# Mutating an antibody Fv against a Photorhabdus fibronectin type-III domain-containing protein

The target is a fibronectin type-III domain-containing protein from Photorhabdus.

Target sequence: MAQIQINPNQATDIYNNGNILIPSYQPHLGIKNVGLAPVKVSSHWAPPFGDYTQYSVIEVPPGEVGILLPPPNLIYFFKVTATNLSGFLTAKIEMEVGTHNTPPWK

Starting Fv, numbered sequentially along each chain: VH: DVQLKQSGPGLVQPSQSLSITCTVSGFSLTSYHVHWVRQSPGKGLEWLGVIFDKGGTLYNAAFISRLTISKDNSKSQVFFKMNSLQANDTGIYYCGRSTDDYYLDYWGQGTSVTVSS VL: DIQMTQTTSSLSASLGDRVTISCRASQDAKELVNWYQQKPDGTVKLLIYYASKLHSGVPSRFSGSGSGTDYSLTISNLEQEDIATYFCQQVGDDSLTFGGGTKLEIK

This is the structural model for those sequences.
Amino acid sequence: MAQIQINPNQATDIYNNGNILIPSYQPHLGIKNVGLAPVKVSSHWAPPFGDYTQYSVIEVPPGEVGILLPPPNLIYFFKVTATNLSGFLTAKIEMEVGTHNTPPWK
Amino acid sequence: DVQLKQSGPGLVQPSQSLSITCTVSGFSLTSYHVHWVRQSPGKGLEWLGVIFDKGGTLYNAAFISRLTISKDNSKSQVFFKMNSLQANDTGIYYCGRSTDDYYLDYWGQGTSVTVSS
Amino acid sequence: DIQMTQTTSSLSASLGDRVTISCRASQDAKELVNWYQQKPDGTVKLLIYYASKLHSGVPSRFSGSGSGTDYSLTISNLEQEDIATYFCQQVGDDSLTFGGGTKLEIK
């Protein structure tokens, strides 16, 4: 499980999945905050030839674990973004991908 | 009035466990983080770990295998337990509070710990 | 991890003097450096946070400065109660490492 670092006030995509022709179910994501900065984790979806819109969001405080639930339906384009909510600290997270039906760390 | 009061000094046999209680007053453990820092002759001040206002913990990697920090918010108590002590763990152990700004604005009085052979 | 070095371990000065205590970071600490005072009885208090900000209730004769890797604490008009050991601490890479301390004595 690799550590993802996010600079102050920045965001990074931590999961991407998409197919313009064939939509798919998306997985649960588990996020462990292993740093001192709070992190926001948001999922977004898009249709073919459309813009992303936010589906869900969680906040993962320092030292905690969050589970991001997938949409229940088939999705053409799906991404998950982690945002460092600190203006001065680097955020550090660990991520694990589950399945559509099963969160990680079971 | 903000205060962190630590349990008294201890003599610990090698390979045994150290337990310290930090009892706080003047603030809520649901609004502040509590850190543990030790001072030793060989390494000066070392940050050991933190328990966050929301209950998560983070430990210095050198101590993660033998250190547990926990708390009871209703009793205003933070618990420090470190296993497998050796002579170089002798020192003064402090608790201190912060918010998300991570400067320790109030400290406990310190607990002197001696690990005798 | 950012290592903090206070090369002067002991410093002697006279009452009324202006004293500067230095702290060097092994890499850019982003001005996220705190200063603490440890009295001889073991009591620890925060003096300065984020390189230059004076903590509430701390006498104005204390000041902090610095950027990048070089930080300092200045005590103007030294008083007897300032006999203590002074520690810097960084939050810049969130490892929370301390300097080795500078013991201040009045001659």

Every structure and effect on binding here comes from computation, not experiment.

## Candidate 1: light-chain L96I

With the starting Fv as the baseline, L96I raises predicted affinity. Light-chain Leu96, in CDR-L3, rests against target Leu36, whereas isoleucine makes no steady contact.

The benefit probably comes from the rest of the loop settling differently. Light-chain Asp93 gains a backbone-to-backbone hydrogen bond with target Leu36 and packs against target Thr90, and light-chain Val91 meets target Leu89, although light-chain Asp94 loses its contact with Leu36. L96I is carried forward.

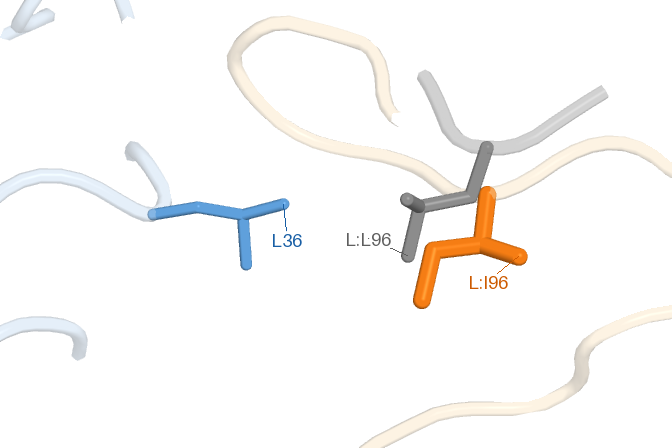
Light-chain L96I beside target Leu36, with the old side chain in gray, the new one in orange and the target in blue. Each close-up shows one of several predicted models, with close polar atoms joined by dashes; the text counts only contacts that most of the models share.

## Candidate 2: heavy-chain G55Y and light-chain G92Q

Predicted affinity following G55Y/G92Q turns out far lower. Heavy-chain Tyr55, in CDR-H2, only grazes target Glu64, as the glycine does. In CDR-L3, light-chain Gln92 brushes target Leu36 and Thr90 instead of Leu36 and Leu89.

The contacts don't explain the drop, since the model even adds a hydrogen bond to target Glu64 and a salt bridge to target Lys92. Either loop may need glycine's backbone freedom. Neither mutation is kept.

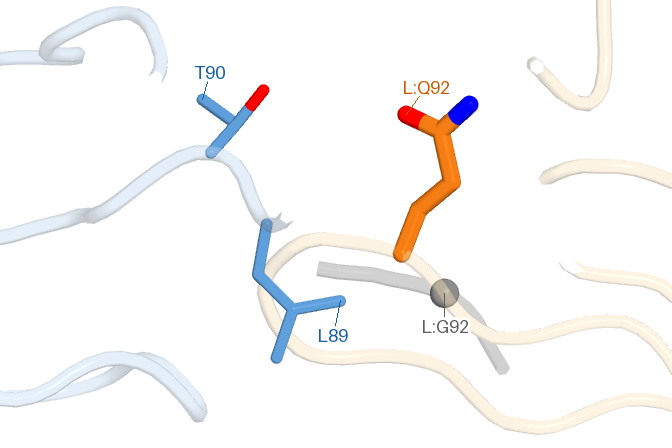
Light-chain G92Q with target Leu89 and Thr90.

## Candidate 3: heavy-chain F52N/G55T/G56I

After F52N/G55T/G56I, the Fv is expected to hold the target much more loosely. In the baseline's CDR-H2, Phe52 lies against target Leu36, Pro62 and Gly63, while the glycines skim the target around Glu64.

The variant cannot be placed reliably, so its contacts are unknown. Losing a nonpolar ring could hurt, as could putting branched side chains into a tight loop. The baseline stands.

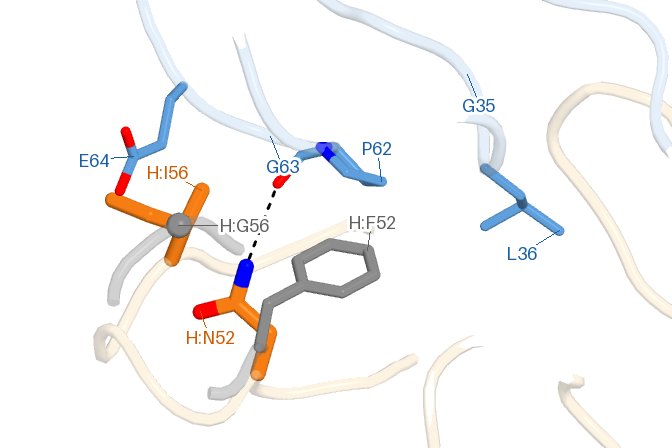
Heavy-chain F52N/G56I with target Gly35, Leu36, Pro62, Gly63 and Glu64.

## Candidate 4: light-chain L32M

The computed effect of L32M on binding is essentially nil. Leucine and methionine at this CDR-L1 position both pack against target Phe88, as you might expect of similarly sized nonpolar side chains. A new hydrogen bond from light-chain Asp93 to the backbone of target Thr90 brings no clear benefit, and the mutation is dropped.

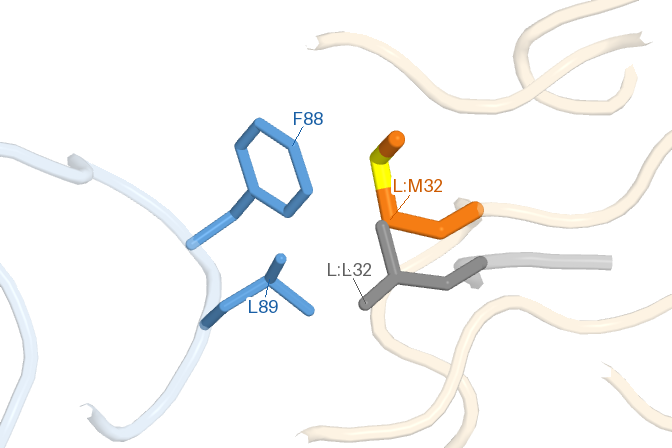
Light-chain L32M with target Phe88 and Leu89.

## Candidate 5: light-chain D94V

The D94V variant is modelled to associate about as readily as the baseline. Light-chain Asp94, in CDR-L3, packs against target Lys92 and forms a salt bridge with it, while valine keeps only the packing.

Around target Leu36, light-chain Ile96 gains contact, heavy-chain Leu58 loses it, and the hydrogen bond from light-chain Asp93 disappears. The salt bridge looks dispensable, perhaps because charge pairs must compete with water. Aspartate stays.

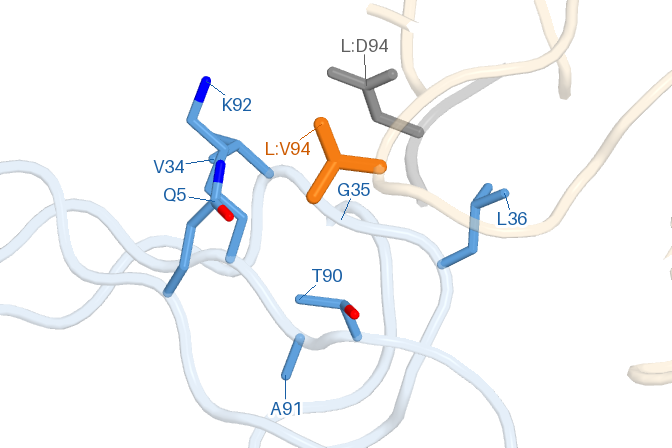
Light-chain D94V with nearby target residues, including Leu36, Thr90 and Lys92.

## Candidate 6: light-chain L32Y/Y50Q

Applied to this Fv, L32Y/Y50Q is predicted to benefit binding. In the baseline, light-chain Leu32 in CDR-L1 and Tyr50 in CDR-L2 both lean on target Phe88. Afterwards, Tyr32 keeps that contact and Gln50 has no steady partner on the target. Light-chain Val91 also reaches Phe88, and light-chain Asp93 hydrogen-bonds to the backbone of target Thr90.

In effect, the aromatic ring moves between loops, plausibly giving the target's phenyl ring a better seat. Neither mutation is tested alone, and both join the baseline.

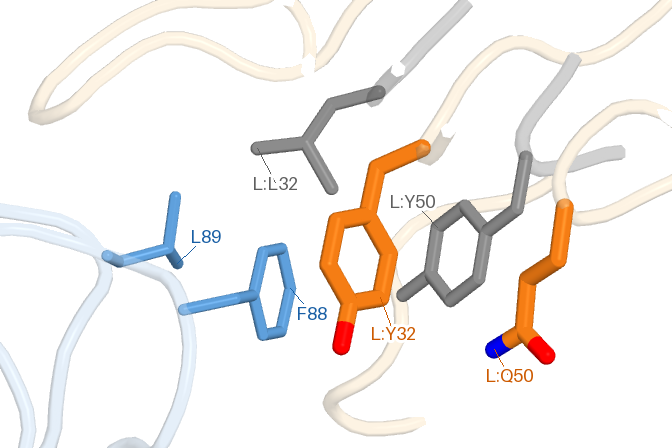
Light-chain L32Y/Y50Q with target Phe88 and Leu89.

## Candidate 7: heavy-chain Y102N

Relative to the baseline, Y102N sharply lowers predicted affinity. Heavy-chain Tyr102, in CDR-H3, hydrogen-bonds to the backbone of target Leu36 and packs against target Leu36 and Leu89. Asparagine hardly reaches Leu36, and light-chain Val91 loses its hold on target Phe88 and Leu89.

Asparagine can form hydrogen bonds, but it apparently lacks the reach and nonpolar surface this site needs. Tyrosine stays.

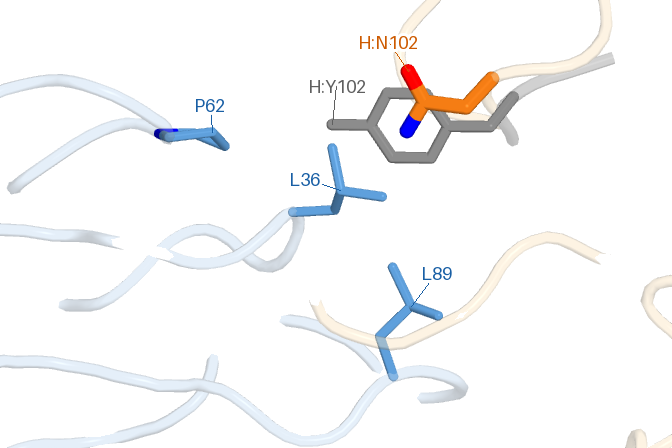
Heavy-chain Y102N with target Leu36, Pro62 and Leu89.

## Candidate 8: light-chain S95H

Computed affinity after S95H is about unchanged. Serine and histidine at this CDR-L3 position each make only glancing contact with target Leu36, which suggests the side chain contributes little. The backbone of heavy-chain Gly56 gains a hydrogen bond to target Glu64 without evident payoff. This candidate does not replace the baseline.

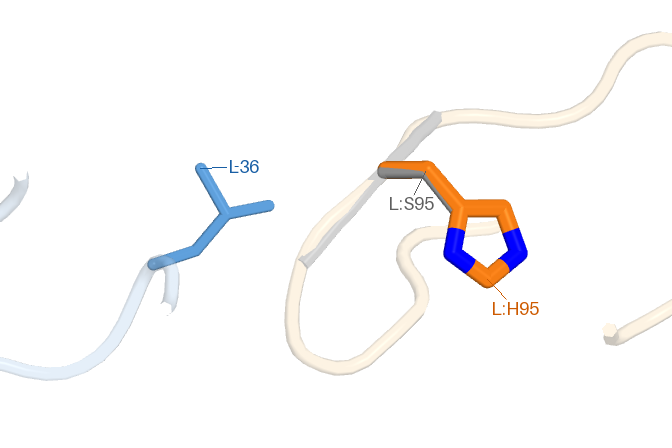
Light-chain S95H with target Leu36.

## Candidate 9: heavy-chain F52M/D53N and light-chain S95H

With F52M/D53N/S95H, the Fv is predicted to grip the target more tightly. In CDR-H2, heavy-chain Met52 packs only against target Pro62, giving up phenylalanine's contacts with Leu36 and Gly63. Heavy-chain position 53 has no steady contact either way, and light-chain position 95 still just brushes target Leu36.

The gains appear nearby: heavy-chain Lys54 forms a salt bridge with target Glu59, and heavy-chain Leu58 reaches target Gly63. Removing the neighboring negative charge may free the lysine, and flexible methionine may let the loop settle. S95H alone looks neutral, which points toward the heavy-chain pair without separating them. All three are carried forward.

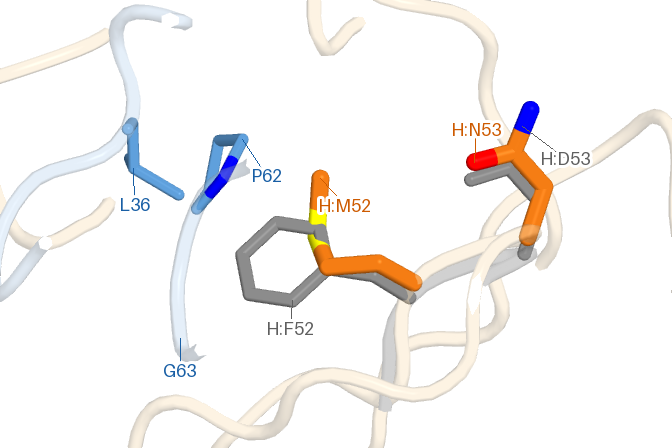
Heavy-chain F52M/D53N with target Leu36, Pro62 and Gly63.

## Candidate 10: heavy-chain D100Y/Y102K and light-chain D93N

The predicted effect of D100Y/Y102K/D93N on binding is strongly unfavorable, and no dependable pose emerges. In the baseline, heavy-chain Asp100 in CDR-H3 grazes target Phe88, while light-chain Asp93 hydrogen-bonds to the target backbone at Leu36 and Thr90.

Replacing heavy-chain Tyr102 with a charge beside the target's leucines is a likely culprit, though the other mutations may contribute. None is kept.

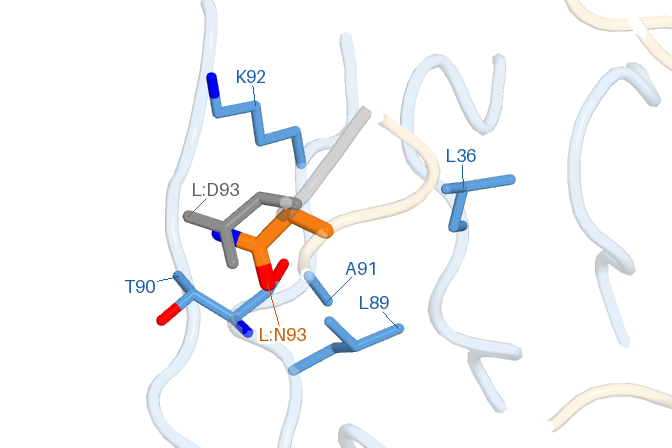
Light-chain D93N laid onto the baseline's pose, with target Leu36, Leu89, Thr90, Ala91 and Lys92.

## Candidate 11: light-chain I96L

I96L keeps modelled affinity at about baseline. Both isomers now sit at the very edge of contact with target Leu36. This reverses the first candidate's mutation without undoing its gain, so the advantage of isoleucine seems to depend on the surrounding sequence. Isoleucine is retained.

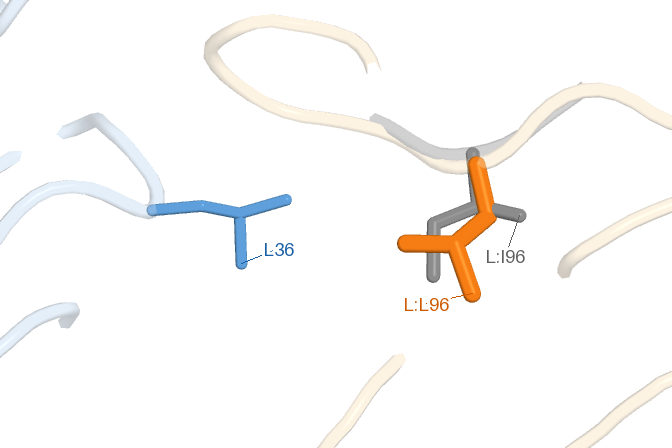
Light-chain I96L with target Leu36.

## Candidate 12: heavy-chain T57I and light-chain I96R

Predicted affinity following T57I/I96R is far lower. Heavy-chain Thr57, in CDR-H2, only skims target Pro62 and Gly63, as light-chain Ile96 does target Leu36. The variant has no reliable pose to compare.

A long, charged arginine may fit poorly near that leucine, or CDR-H2 may miss threonine's hydroxyl. Both mutations are discarded.

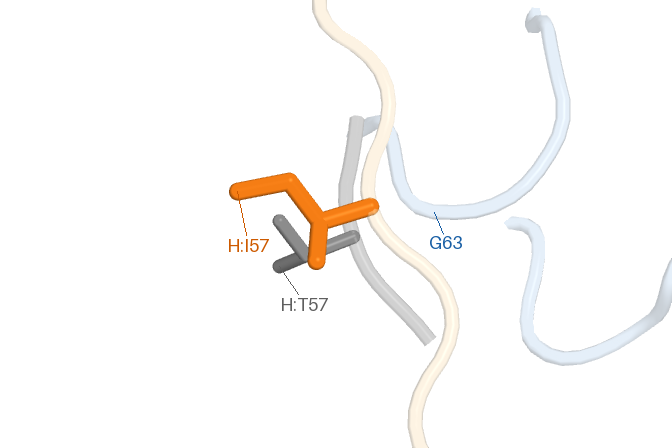
Heavy-chain T57I laid onto the baseline's pose, with target Gly63.

## Candidate 13: heavy-chain L58Y

The L58Y variant is predicted to associate much less readily. Heavy-chain Leu58, in CDR-H2, covers target Val34, Gly35, Leu36 and Gly63. Tyrosine keeps those contacts, adds target Pro62, and hydrogen-bonds to the target backbone at Asn33, Gly35 and Gly63.

These richer contacts don't account for the loss. Crowding, or the cost of stripping water from polar groups, might outweigh them. Leucine stays.

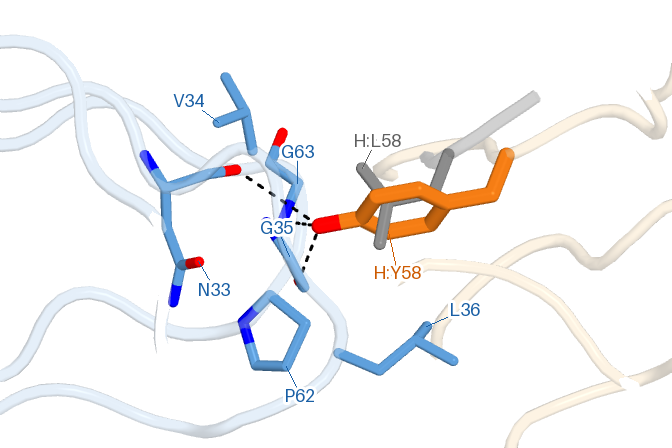
Heavy-chain L58Y with target Asn33, Val34, Gly35, Leu36, Pro62 and Gly63.

## Candidate 14: heavy-chain V50I/G56Q/Y102D

V50I/G56Q/Y102D is predicted to be highly detrimental to binding. In the baseline's CDR-H2, Val50 lightly touches target Leu36, and Gly56 skirts target Pro62, Gly63 and Glu64. The variant's placement is too uncertain to give contacts.

Aspartate at heavy-chain position 102 removes the ring and brings charge to a nonpolar patch, which could explain the drop, although added bulk in CDR-H2 may matter too. The baseline is unchanged.

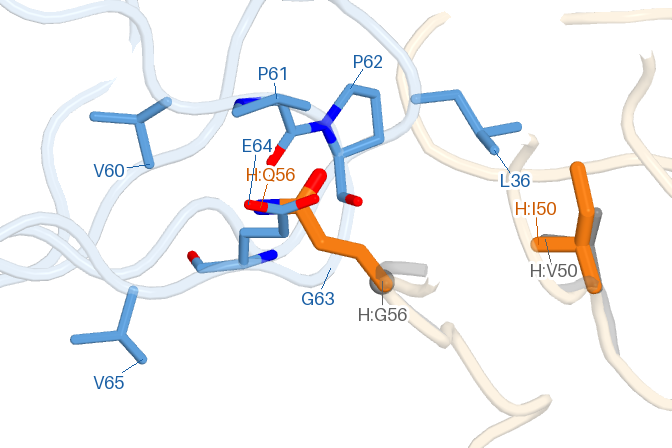
Heavy-chain V50I/G56Q laid onto the baseline's pose, with target Leu36 and Val60 through Val65.

## Candidate 15: heavy-chain D101W

D101W leaves predicted affinity near baseline. Heavy-chain Asp101, in CDR-H3, scarcely meets target Phe88, whereas tryptophan packs against it. The extra aromatic contact may add little because light-chain Tyr32 and Val91 already cover that ring. The mutation is not adopted.

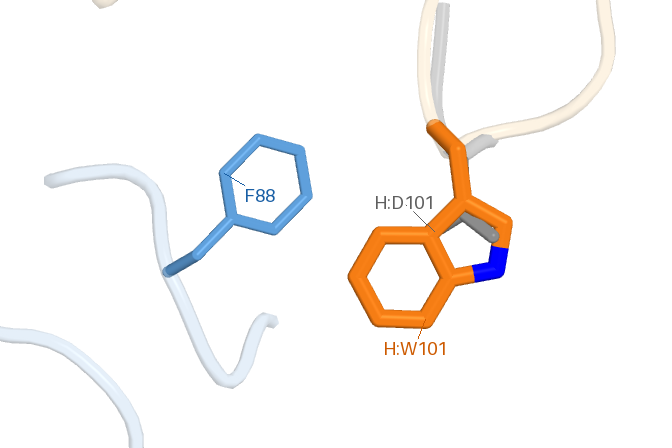
Heavy-chain D101W with target Phe88.

## Candidate 16: heavy-chain Y102V

Computed affinity after Y102V turns out far lower, and the complex can no longer be modelled with confidence. Valine is nonpolar, but it has no hydroxyl and is probably too short to span target Leu36 and Leu89 as tyrosine does. Together with Y102N, this suggests that neither a small polar nor a small greasy side chain will do. Tyrosine is kept.

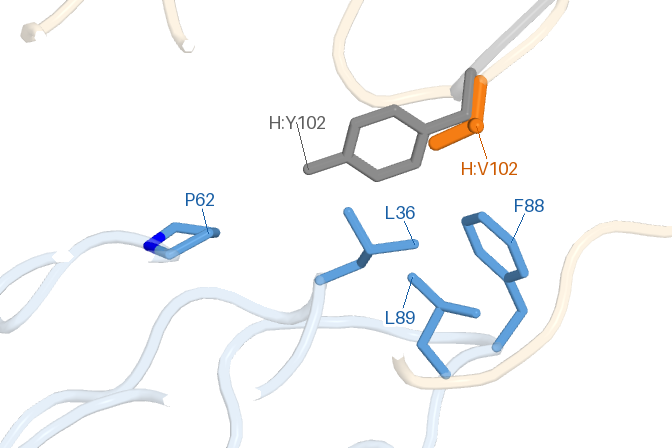
Heavy-chain Y102V with target Leu36, Pro62, Phe88 and Leu89.

## Candidate 17: heavy-chain D100I and light-chain Y32M/V91M

After D100I/Y32M/V91M, the Fv is expected to hold on far more loosely, with no trustworthy pose. All the original residues border target Phe88: heavy-chain Asp100 grazes it, light-chain Tyr32 packs against it, and light-chain Val91 contacts both it and target Leu89.

Methionine matches leucine at light-chain position 32 in candidate 4, but light-chain Tyr50 is still present there. The problem here could be losing the remaining aromatic partner, crowding from light-chain Met91, or the CDR-H3 change. The baseline stands.

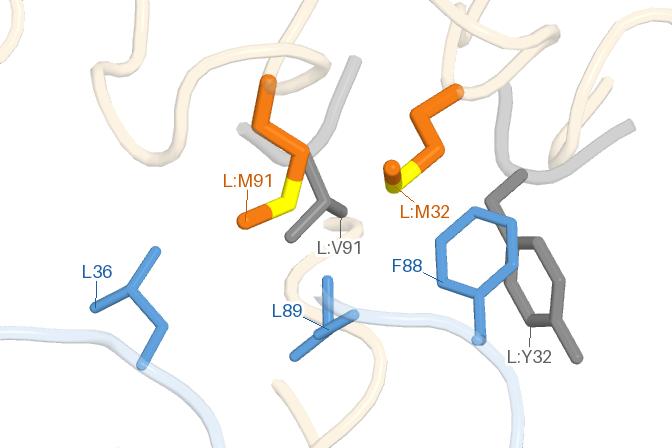
Light-chain Y32M/V91M with target Leu36, Phe88 and Leu89.

## Candidate 18: light-chain A29G/E31K

A29G/E31K has no appreciable predicted effect on binding. Neither CDR-L1 position makes steady contact with the target before or after, which is probably why even a charge reversal is tolerated. The pair is not carried forward.

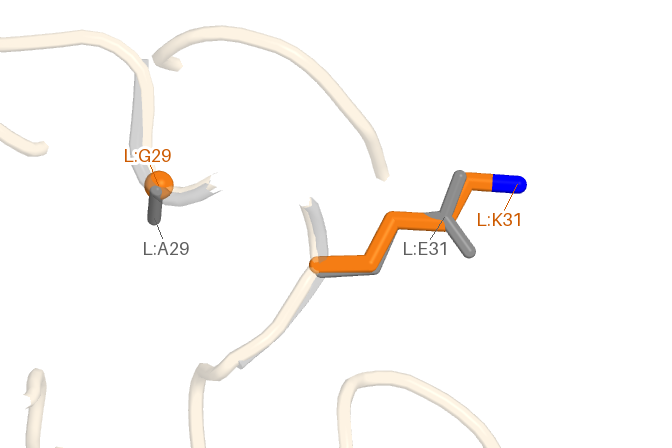
Light-chain A29G/E31K, with no target residue close enough to draw.

## The resulting Fv and what the target wants

The best design carries heavy-chain F52M/D53N and light-chain L32Y/Y50Q/S95H/L96I. It is predicted to bind far better than the starting Fv, with a confidently modelled interface.

Final sequence: VH: DVQLKQSGPGLVQPSQSLSITCTVSGFSLTSYHVHWVRQSPGKGLEWLGVIMNKGGTLYNAAFISRLTISKDNSKSQVFFKMNSLQANDTGIYYCGRSTDDYYLDYWGQGTSVTVSS VL: DIQMTQTTSSLSASLGDRVTISCRASQDAKEYVNWYQQKPDGTVKLLIYQASKLHSGVPSRFSGSGSGTDYSLTISNLEQEDIATYFCQQVGDDHITFGGGTKLEIK

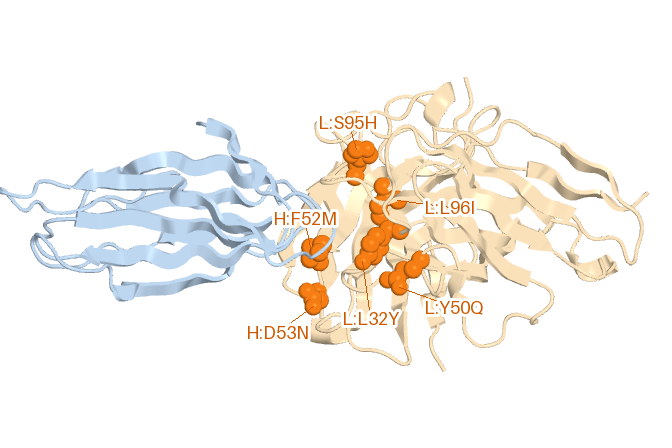
The whole final complex, with the target in pale blue, the Fv in pale orange and the side chains that differ from the start as orange spheres.

The predictions favor a binder that covers the target's nonpolar loop residues, especially Leu36, Phe88 and Leu89, while hydrogen-bonding to the nearby backbone. Heavy-chain Tyr102 is the clearest requirement, supplying both a broad ring and a hydrogen bond. On the light chain, the favored arrangement places aromatic Tyr32 and compact Val91 against target Phe88, with light-chain Asp93 bonding to the backbone of target Leu36 and Thr90.

In CDR-H2, the models prefer leucine to tyrosine at heavy-chain position 58, over target Val34 through Leu36. They also favor nonpolar Met52 together with neutral Asn53 on that chain, a combination in which heavy-chain Lys54 pairs with target Glu59. The salt bridge from light-chain Asp94 to target Lys92 appears optional.

Above all, the predictions argue against shrinking heavy-chain Tyr102. Less directly, because those mutations come in groups, they discourage placing charge at heavy-chain position 102 or light-chain position 96, and replacing heavy-chain Gly55 and Gly56 or light-chain Gly92. They also give no support to adding bulk merely to gain contacts, which is neutral at heavy-chain position 101 and very costly at heavy-chain position 58.